Scientist: Our target is a bacterial protein with a PRISE-like Rossmann-fold domain. Where does the 75-residue minibinder sit on it?

Colleague: Against a helix and the strands beside it. That placement, like every verdict on binding here, comes from structure prediction rather than measurement.

Scientist: The target sequence is: MNLGNLIAVYASLCKELNVPFRFPGSPRAYEVLVNVTGTEVLSKSMEWAATASNTKNEIFNITNGDIFRWKDAWPKFAAFFGVTYAEPQKFSLTAYMENKAYLWNNMVKKYGLQPQTLNMLVQWAFGDFIFGTEYDAFFDVNNARRAGFQEMNLDSIDQMIAYFQTLKDHKIIP

The starting binder is: SRYRIRPGGAQLRLTEELRARLRDRSLDEVVEILLEGFDGVQSRNEPFSAGDVLSSPEAREAFARELRAHLERRR

The two are predicted to dock like this:
């Protein structure tokens, strides 16, 4: 599943429909601590784990290195997409998106997007799972840091916003 | 309440056997051996970001290209 695609497509649909961009989970899910991992730090970790002498037969948790709350991310996402921010409201993305394939296909034509369907871009059940999580959910990365992996020092919100810009540049979203 | 270790990250395990397979390999072979070594760990843990990398053949291929480019820039 690609969480960045899911958020960006959802925001693009909100913008096209001129509706508020609400976090689709409870206030509890909005406030819990979470983490994500970009592919660059993951690539670096694989090289490091393959070549460093003190990494054999160990299990390492790899993340971007920070933790954040959706409540701190969501207003920044709304600002990036130019959509109206609104308070969280729990609903099923899967159910909400069941009748949006036609709208997306029209947006592909309207904006000259790559000819991809919603089902090719996003699995909405993954979003329902992620945004329905009401526990703090982040990895303990100390084993990797103690072993000398020093690349887990990223700002995940900024990285996700940079990823949204690449989706726009490649005509995946408007 | 209890914390859960969530798939916002990836778990990496690299055995000495897999490291031995990396010796005297082409860059393309190294990429595939590394992806093989980490695929099995991710399939058990429902990880978010690892799910992004390994969620489809297209995502795996895209990550393989990124990993190859990273290794190539080293030397």
């Amino acid at each position: 599943m690609n969480l960045g695609n899911l958020i960006a497509v959802y925001a693009s649909l909100c913008k096209e429909l001129n509706v508020p961009f609400r976090f689709p989970g409870s206030p509890r899910a909005y406030e819990v601590l979470v983490n994500v991992t970009g592919t660059e730090v993951l690539s670096k970790s694989m090289e490091w784990a393959a070549t460093a002498s003190n990494t054999k037969n160990e299990i390492f948790n790899i993340t971007n290195g920070d933790i954040f709350r959706w409540k701190d991310a969501w207003p920044k996402f709304a600002a990036f997409f130019g959509v109206t921010y609104a308070e969280p409201q729990k609903f099923s993305l899967t159910a909400y998106m069941e009748n949006k394939a036609y709208l997306w296909n029209n947006m592909v034509k309207k904006y000259g997007l790559q000819p991809q369907t919603l089902n090719m871009l996003v699995q909405w059940a993954f979003g329902d799972f992620i945004f329905g999580t009401e526990y703090d959910a982040f990895f303990d990365v100390n084993n990797a840091r103690r072993a000398g992996f020093q690349e887990m020092n990223l700002d995940s919100i900024d990285q996700m916003i940079a990823y949204f810009q690449t989706l726009k540049d490649h005509k995946i979203i408007p | 309440s209890r914390y859960r270790i969530r798939p916002g990250g990836a778990q990496l395990r690299l055995t000495e056997e897999l490291r031995a397979r990396l010796r005297d390999r082409s860059l393309d072979e190294v990429v595939e051996i590394l992806l093989e070594g980490f695929d099995g760990v991710q399939s058990r843990n429902e990880p978010f970001s690892a799910g992004d990398v390994l969620s489809s053949p297209e995502a795996r291929e895209a990550f393989a290209r990124e990993l190859r480019a990273h290794l190539e820039r080293r030397r």

The first mutant has Arg6 to Leu and Gly8 to Val. Arg6, on the binder's first strand, has no stable contact, while the Gly8 backbone hydrogen-bonds to target Asn35 and Thr37. Gain, loss, or wash?

Colleague: A predicted wash, so the starting design remains the incumbent. Leu6 pairs backbones with target Thr37 and touches Thr39, but Val8 loses the Asn35 bond. The effects may cancel.

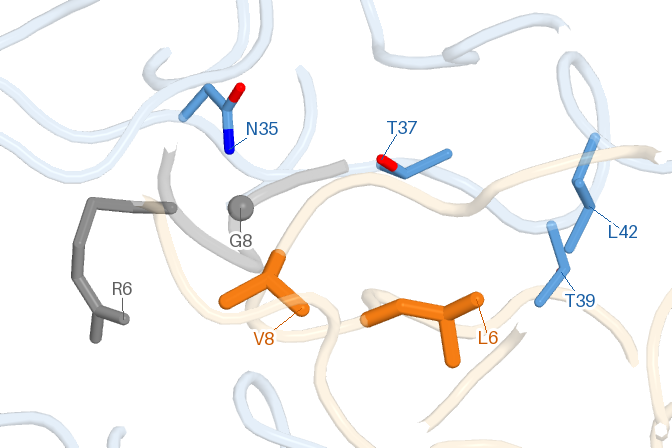
Arg6 to Leu and Gly8 to Val, with old side chains gray, new ones orange, and target Asn35, Thr37, Thr39 and Leu42 blue. These views use one predicted model apiece and draw its polar contacts as dashes; the text counts only contacts that most of the models share.

Scientist: Binder Glu66, on helix 4, hydrogen-bonds to target Thr39. True or false: with Glu66 to Asp, predicted binding falls below the incumbent's.

Colleague: True, so it is dropped. The mutant cannot be placed reliably, leaving no contacts to explain why.

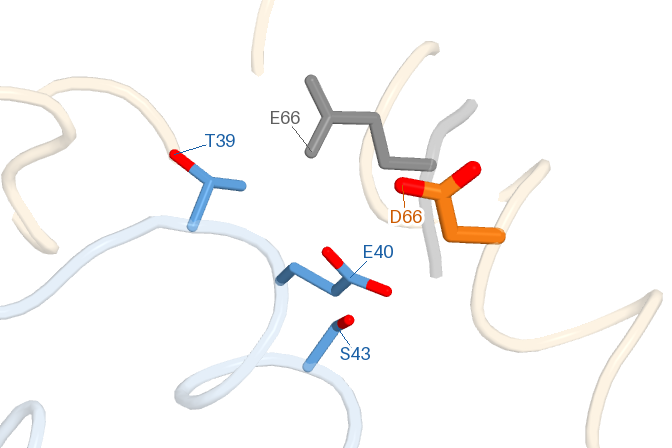
Glu66 to Asp beside target Thr39, Glu40 and Ser43.

Scientist: Next are Leu35 to Ile and Leu67 to Lys. Leu35, on helix 2, has no lasting contact; Leu67, on helix 4, rests against target Ser43 and Met46. Is this an improvement?

Colleague: No, a predicted regression, with an uncertain pose. A charge beside nonpolar Met46 may be costly, but either substitution could be responsible.

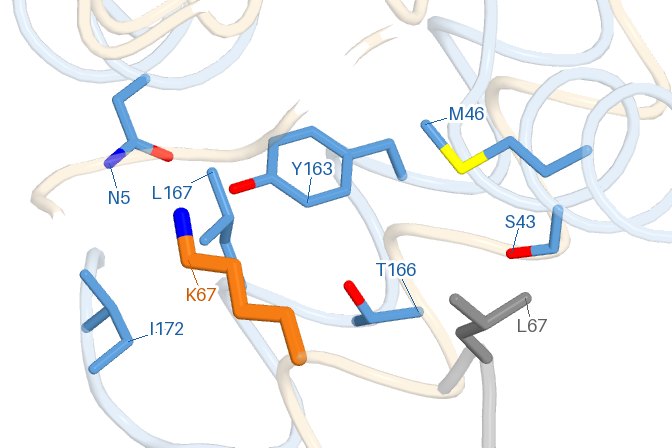
Leu67 to Lys, overlaid on the earlier pose, with target residues including Ser43 and Met46.

Scientist: And Leu67 to Ile alone, at that same contact: gain, loss, or wash?

Colleague: A predicted loss, again without a reliable pose. Isoleucine is also nonpolar, so leucine's shape or greater comfort in a helix may matter. Leu67 stays.

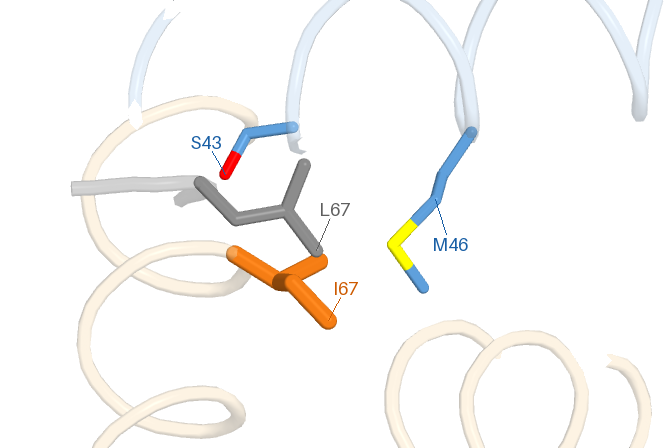
Leu67 to Ile beside target Ser43 and Met46.

Scientist: Now Arg6 to Tyr with Leu12 to Phe. Arg6 is unengaged; Leu12, on strand 2, touches target Ser45, Met46 and Ile62 and pairs backbones with Phe60. True or false: this mutant falls short of the incumbent.

Colleague: False; it is predicted to bind far better, and both substitutions carry forward. Phe12 keeps those contacts and adds packing against target Leu42, Ala49 and Phe60, plausibly filling a hydrophobic pocket more fully. Tyr6 pairs backbones with target Thr37 and leans on Thr39. This mutant cannot divide the credit.

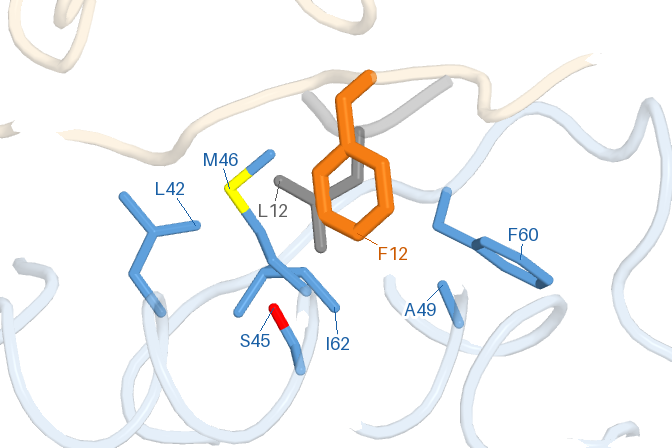
Leu12 to Phe among target Leu42, Ser45, Met46, Ala49, Phe60 and Ile62.

Scientist: In the new incumbent, Ile5 on strand 1 nestles against target Val36, Met160 and Tyr163, with backbone bonds to Asn2 and Leu3. Binder Phe63, on helix 4, covers target Thr39, Leu42 and Met46. Does Ile5 to Lys with Phe63 to Leu improve binding?

Colleague: No, a large predicted regression. The pose shifts, Lys5 finds no stable partner, and Leu63 misses Met46. Lost hydrophobic packing at either position is a likely cause.

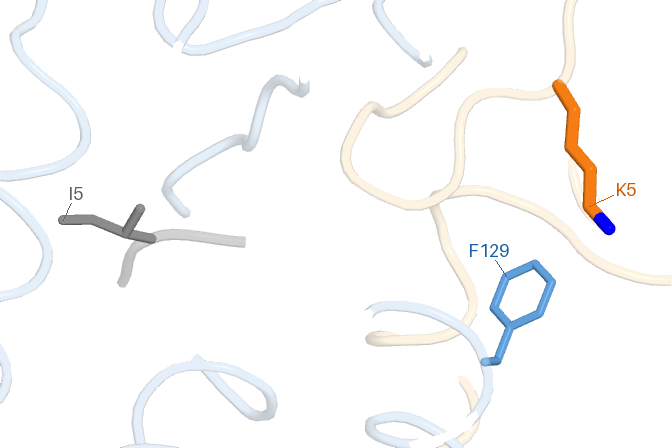
Ile5 to Lys near target Phe129, with the old binder overlaid on the new pose.

Scientist: Quick check on Ala62 to Glu, a helix 4 position with no regular target contact: gain, loss, or wash?

Colleague: A predicted wash, so Ala62 stays. The glutamate finds no partner either, though binder Ile5 picks up target Gln159.

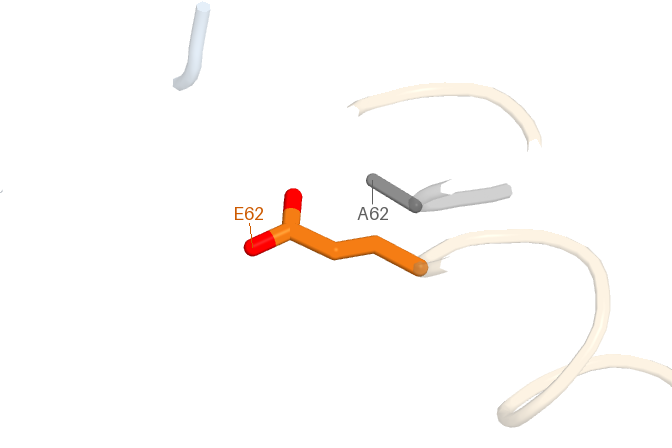
Ala62 to Glu, with no target residue close enough to draw.

Scientist: Take Tyr6 to Arg with Gln11 to His. Tyr6 engages target Thr37 and Thr39; Gln11, on strand 2, touches target Ile59 and hydrogen-bonds to Asn61. True or false: binding weakens.

Colleague: True, and by a lot in the prediction. Arg6 disengages, and His11 keeps Ile59 but loses the Asn61 bond. Both strands give up a hydrogen bond, and either loss could matter.

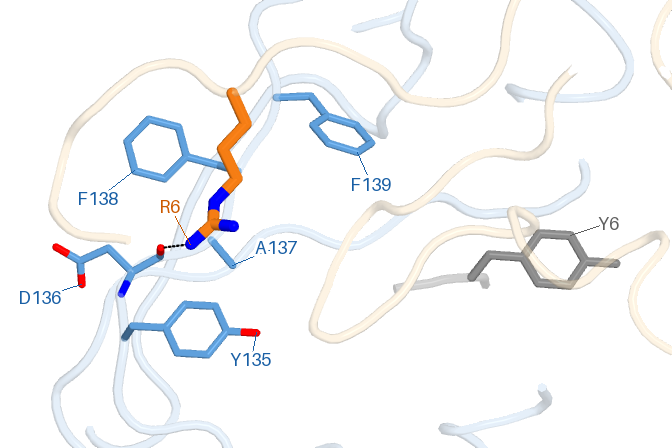
Tyr6 to Arg near target Tyr135 through Phe139, with the old binder overlaid on the new pose.

Scientist: On helix 4, Glu66 now rests on target Thr39, while His70 lies against target Ser43, Lys44 and Glu47, hydrogen-bonding to the last. Is Glu66 to Asp with His70 to Tyr an improvement?

Colleague: Yes, a predicted improvement, and the new incumbent. Asp66 touches and hydrogen-bonds to Thr39. Tyr70 keeps histidine's partners, perhaps covering them better with its larger ring. Asp66 alone fares worse in the starting design, so I wouldn't assume its bond explains this.

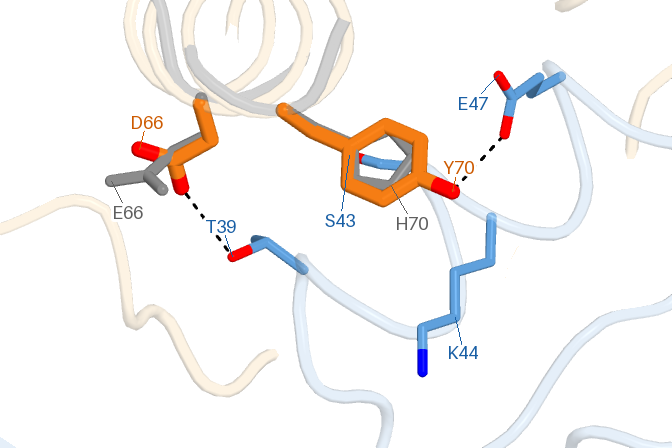
His70 to Tyr and Glu66 to Asp beside target Thr39, Ser43, Lys44 and Glu47.

Scientist: Next, Phe48 to Leu with Phe63 to Glu. Phe48 reaches from a loop to target Phe129 and Ile130; Phe63 covers target Thr39, Leu42 and Met46. Gain, loss, or wash?

Colleague: A predicted loss. Leu48 retains only Phe129, Glu63 merely grazes the target helix, and binder Phe12 loses packing against target Leu42 and Phe60. A carboxylate probably suits that greasy patch poorly, though Leu48 may contribute.

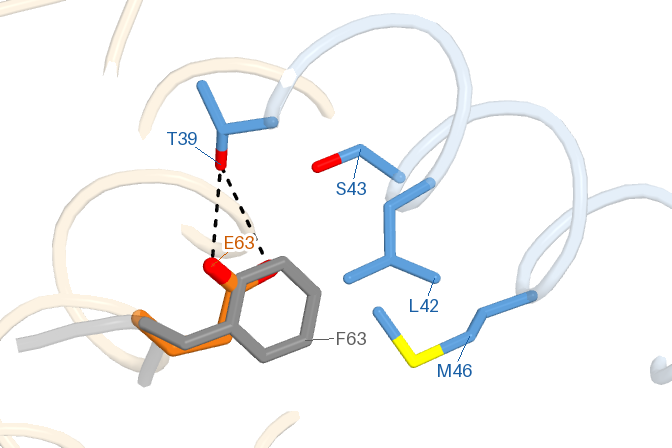
Phe63 to Glu beside target Thr39, Leu42, Ser43 and Met46.

Scientist: True or false: Asp66 to Tyr, replacing a side chain that hydrogen-bonds to target Thr39, weakens binding.

Colleague: False; it is predicted to bind about as well, and Asp66 stays. Tyr66 loses the bond but spreads over target Thr39, Glu40 and Ser43, possibly an even trade.

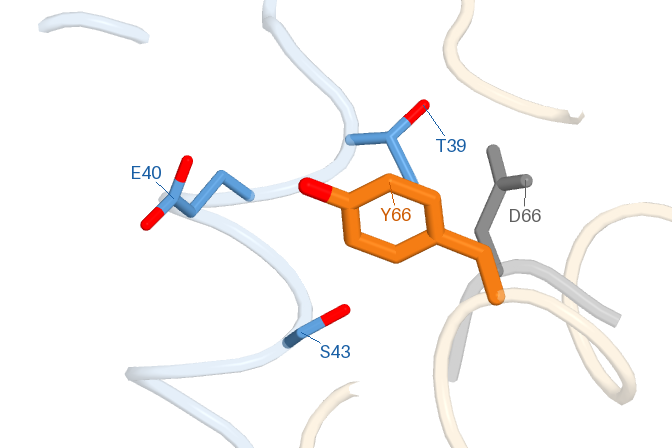
Asp66 to Tyr beside target Thr39, Glu40 and Ser43.

Scientist: Binder Phe12 occupies its pocket, and Arg74 on helix 4 forms a salt bridge with target Glu47. Does Phe12 to Ser with Arg74 to Asn improve on the incumbent?

Colleague: No, a large predicted regression. Ser12 keeps only the backbone bond to target Phe60, and Asn74 loses touch with the target. An emptied pocket is a plausible cause, but inseparable here from the missing salt bridge.

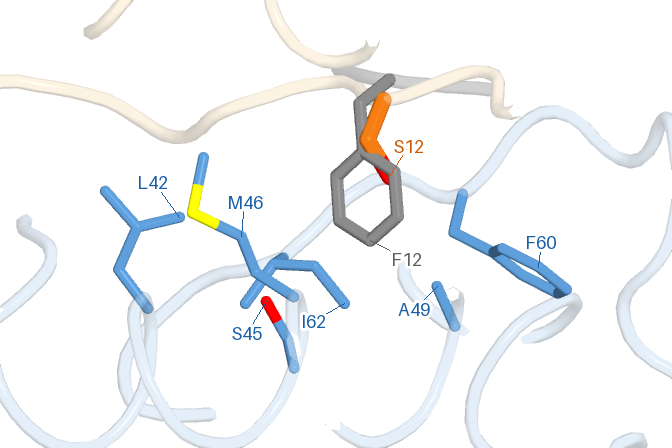
Phe12 to Ser among target Leu42, Ser45, Met46, Ala49, Phe60 and Ile62.

Scientist: Ala62 to Glu comes up again, now alongside Asp66 and Tyr70. The alanine still has no stable contact. Gain, loss, or wash?

Colleague: A predicted gain, so Glu62 joins the incumbent. It only brushes target Met1, while binder Arg4 and Ile5 lose some backbone bonds, so the contacts don't explain it. The same substitution can fare differently in a different background.

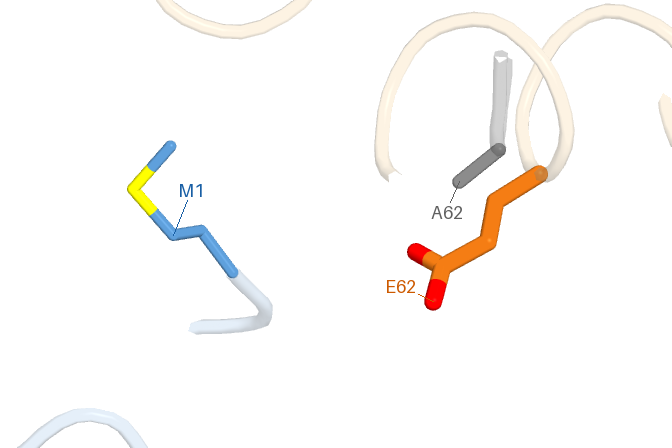
Ala62 to Glu near target Met1.

Scientist: Binder Tyr6 pairs backbones with target Thr37 and leans on Thr39. True or false: with Tyr6 to Leu, the binder no longer matches the incumbent.

Colleague: False; predicted binding is about equal, and Tyr6 stays. Leucine makes both contacts, suggesting that they don't require a ring.

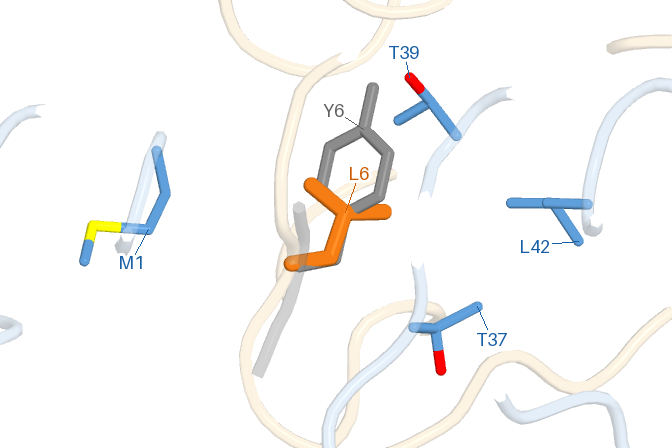
Tyr6 to Leu near target Met1, Thr37, Thr39 and Leu42.

Scientist: Binder Tyr70 now spans target Glu40, Ser43, Lys44 and Glu47. Is Tyr70 to His an improvement?

Colleague: No, a predicted regression. Histidine still hydrogen-bonds to Glu47 but loses packing against it and Glu40, and binder Arg73 loses its salt bridge to Glu40. This isolates a benefit from tyrosine, probably its broader coverage.

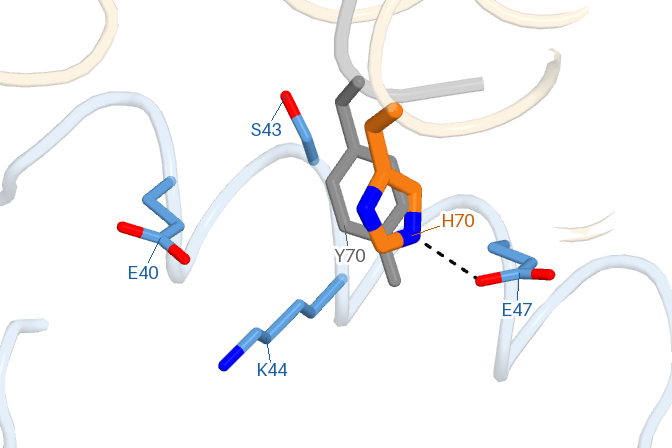
Tyr70 to His beside target Glu40, Ser43, Lys44 and Glu47.

Scientist: Phe48 to Arg changes the loop residue resting on target Phe129. Gain, loss, or wash?

Colleague: A predicted wash, so Phe48 stays. Arg48 still lies on Phe129, and also touches and hydrogen-bonds to target Tyr135. Its long side chain may stand in for the ring.

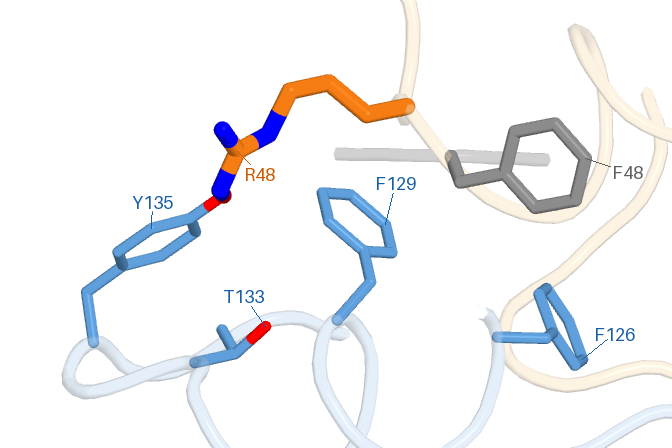
Phe48 to Arg near target Phe126, Phe129, Thr133 and Tyr135.

Scientist: On helix 4, Glu58 has no consistent contact, and Leu71 touches target Glu47. True or false: Glu58 to Asp with Leu71 to Asp weakens binding.

Colleague: True; predicted binding is far worse, with no trustworthy pose. Asp71 might be repelled by Glu47, or either aspartate might destabilize the helix.

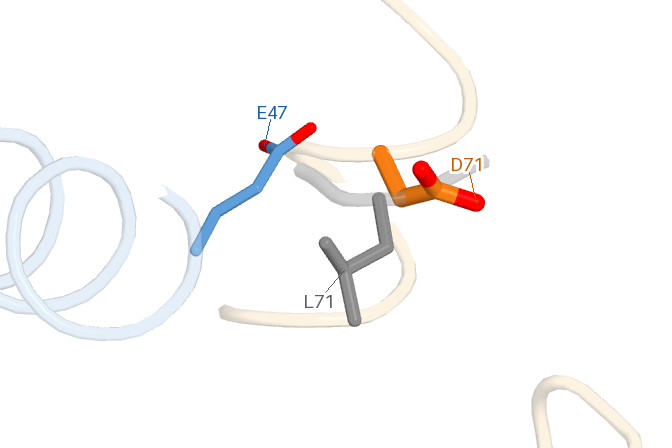
Leu71 to Asp beside target Glu47.

Scientist: Which design comes out best overall?

Colleague: The one carrying Arg6 to Tyr, Leu12 to Phe, Ala62 to Glu, Glu66 to Asp and His70 to Tyr. It is predicted to bind far better than the start, with a confidently modelled interface.

Its sequence is: SRYRIYPGGAQFRLTEELRARLRDRSLDEVVEILLEGFDGVQSRNEPFSAGDVLSSPEAREEFARDLRAYLERRR

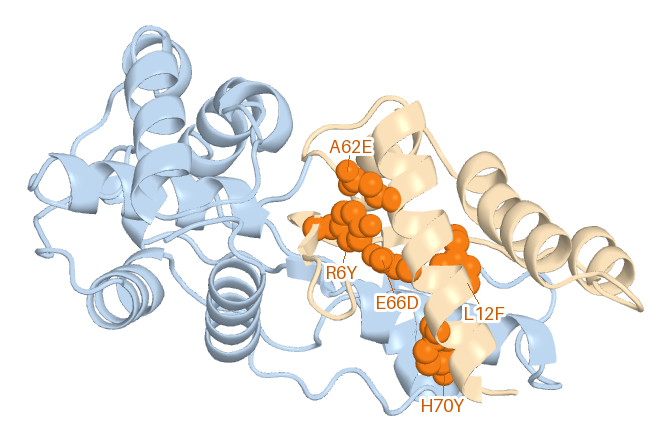
The final complex, with the target pale blue, the binder pale orange, and side chains that differ from the start as orange spheres.

Scientist: So what does this target want from a binder?

Colleague: The predictions favor backbone pairing supported by hydrophobic packing. The binder's strands pair with target Thr37, Phe60 and Ile62. Tyrosine or leucine serves at binder position 6, while arginine stays unengaged. The favored designs have a large aromatic at 12 and nonpolar Ile5 and Phe63, though that evidence comes from double substitutions.

Along binder helix 4, they favor leucine at 67 and tyrosine over histidine at 70, with Leu71 against target Glu47, and Arg73 and Arg74 bridging to target Glu40 and Glu47. Binder position 48 accepts phenylalanine or arginine, 66 accepts aspartate or tyrosine alongside Tyr70, and Glu62 helps only in the later background.

They argue against shrinking the side chain at 12, putting charges at 5, 63 or 67, or facing target Glu47 with another acid, although each of those warnings also rests on a mutant with two changes.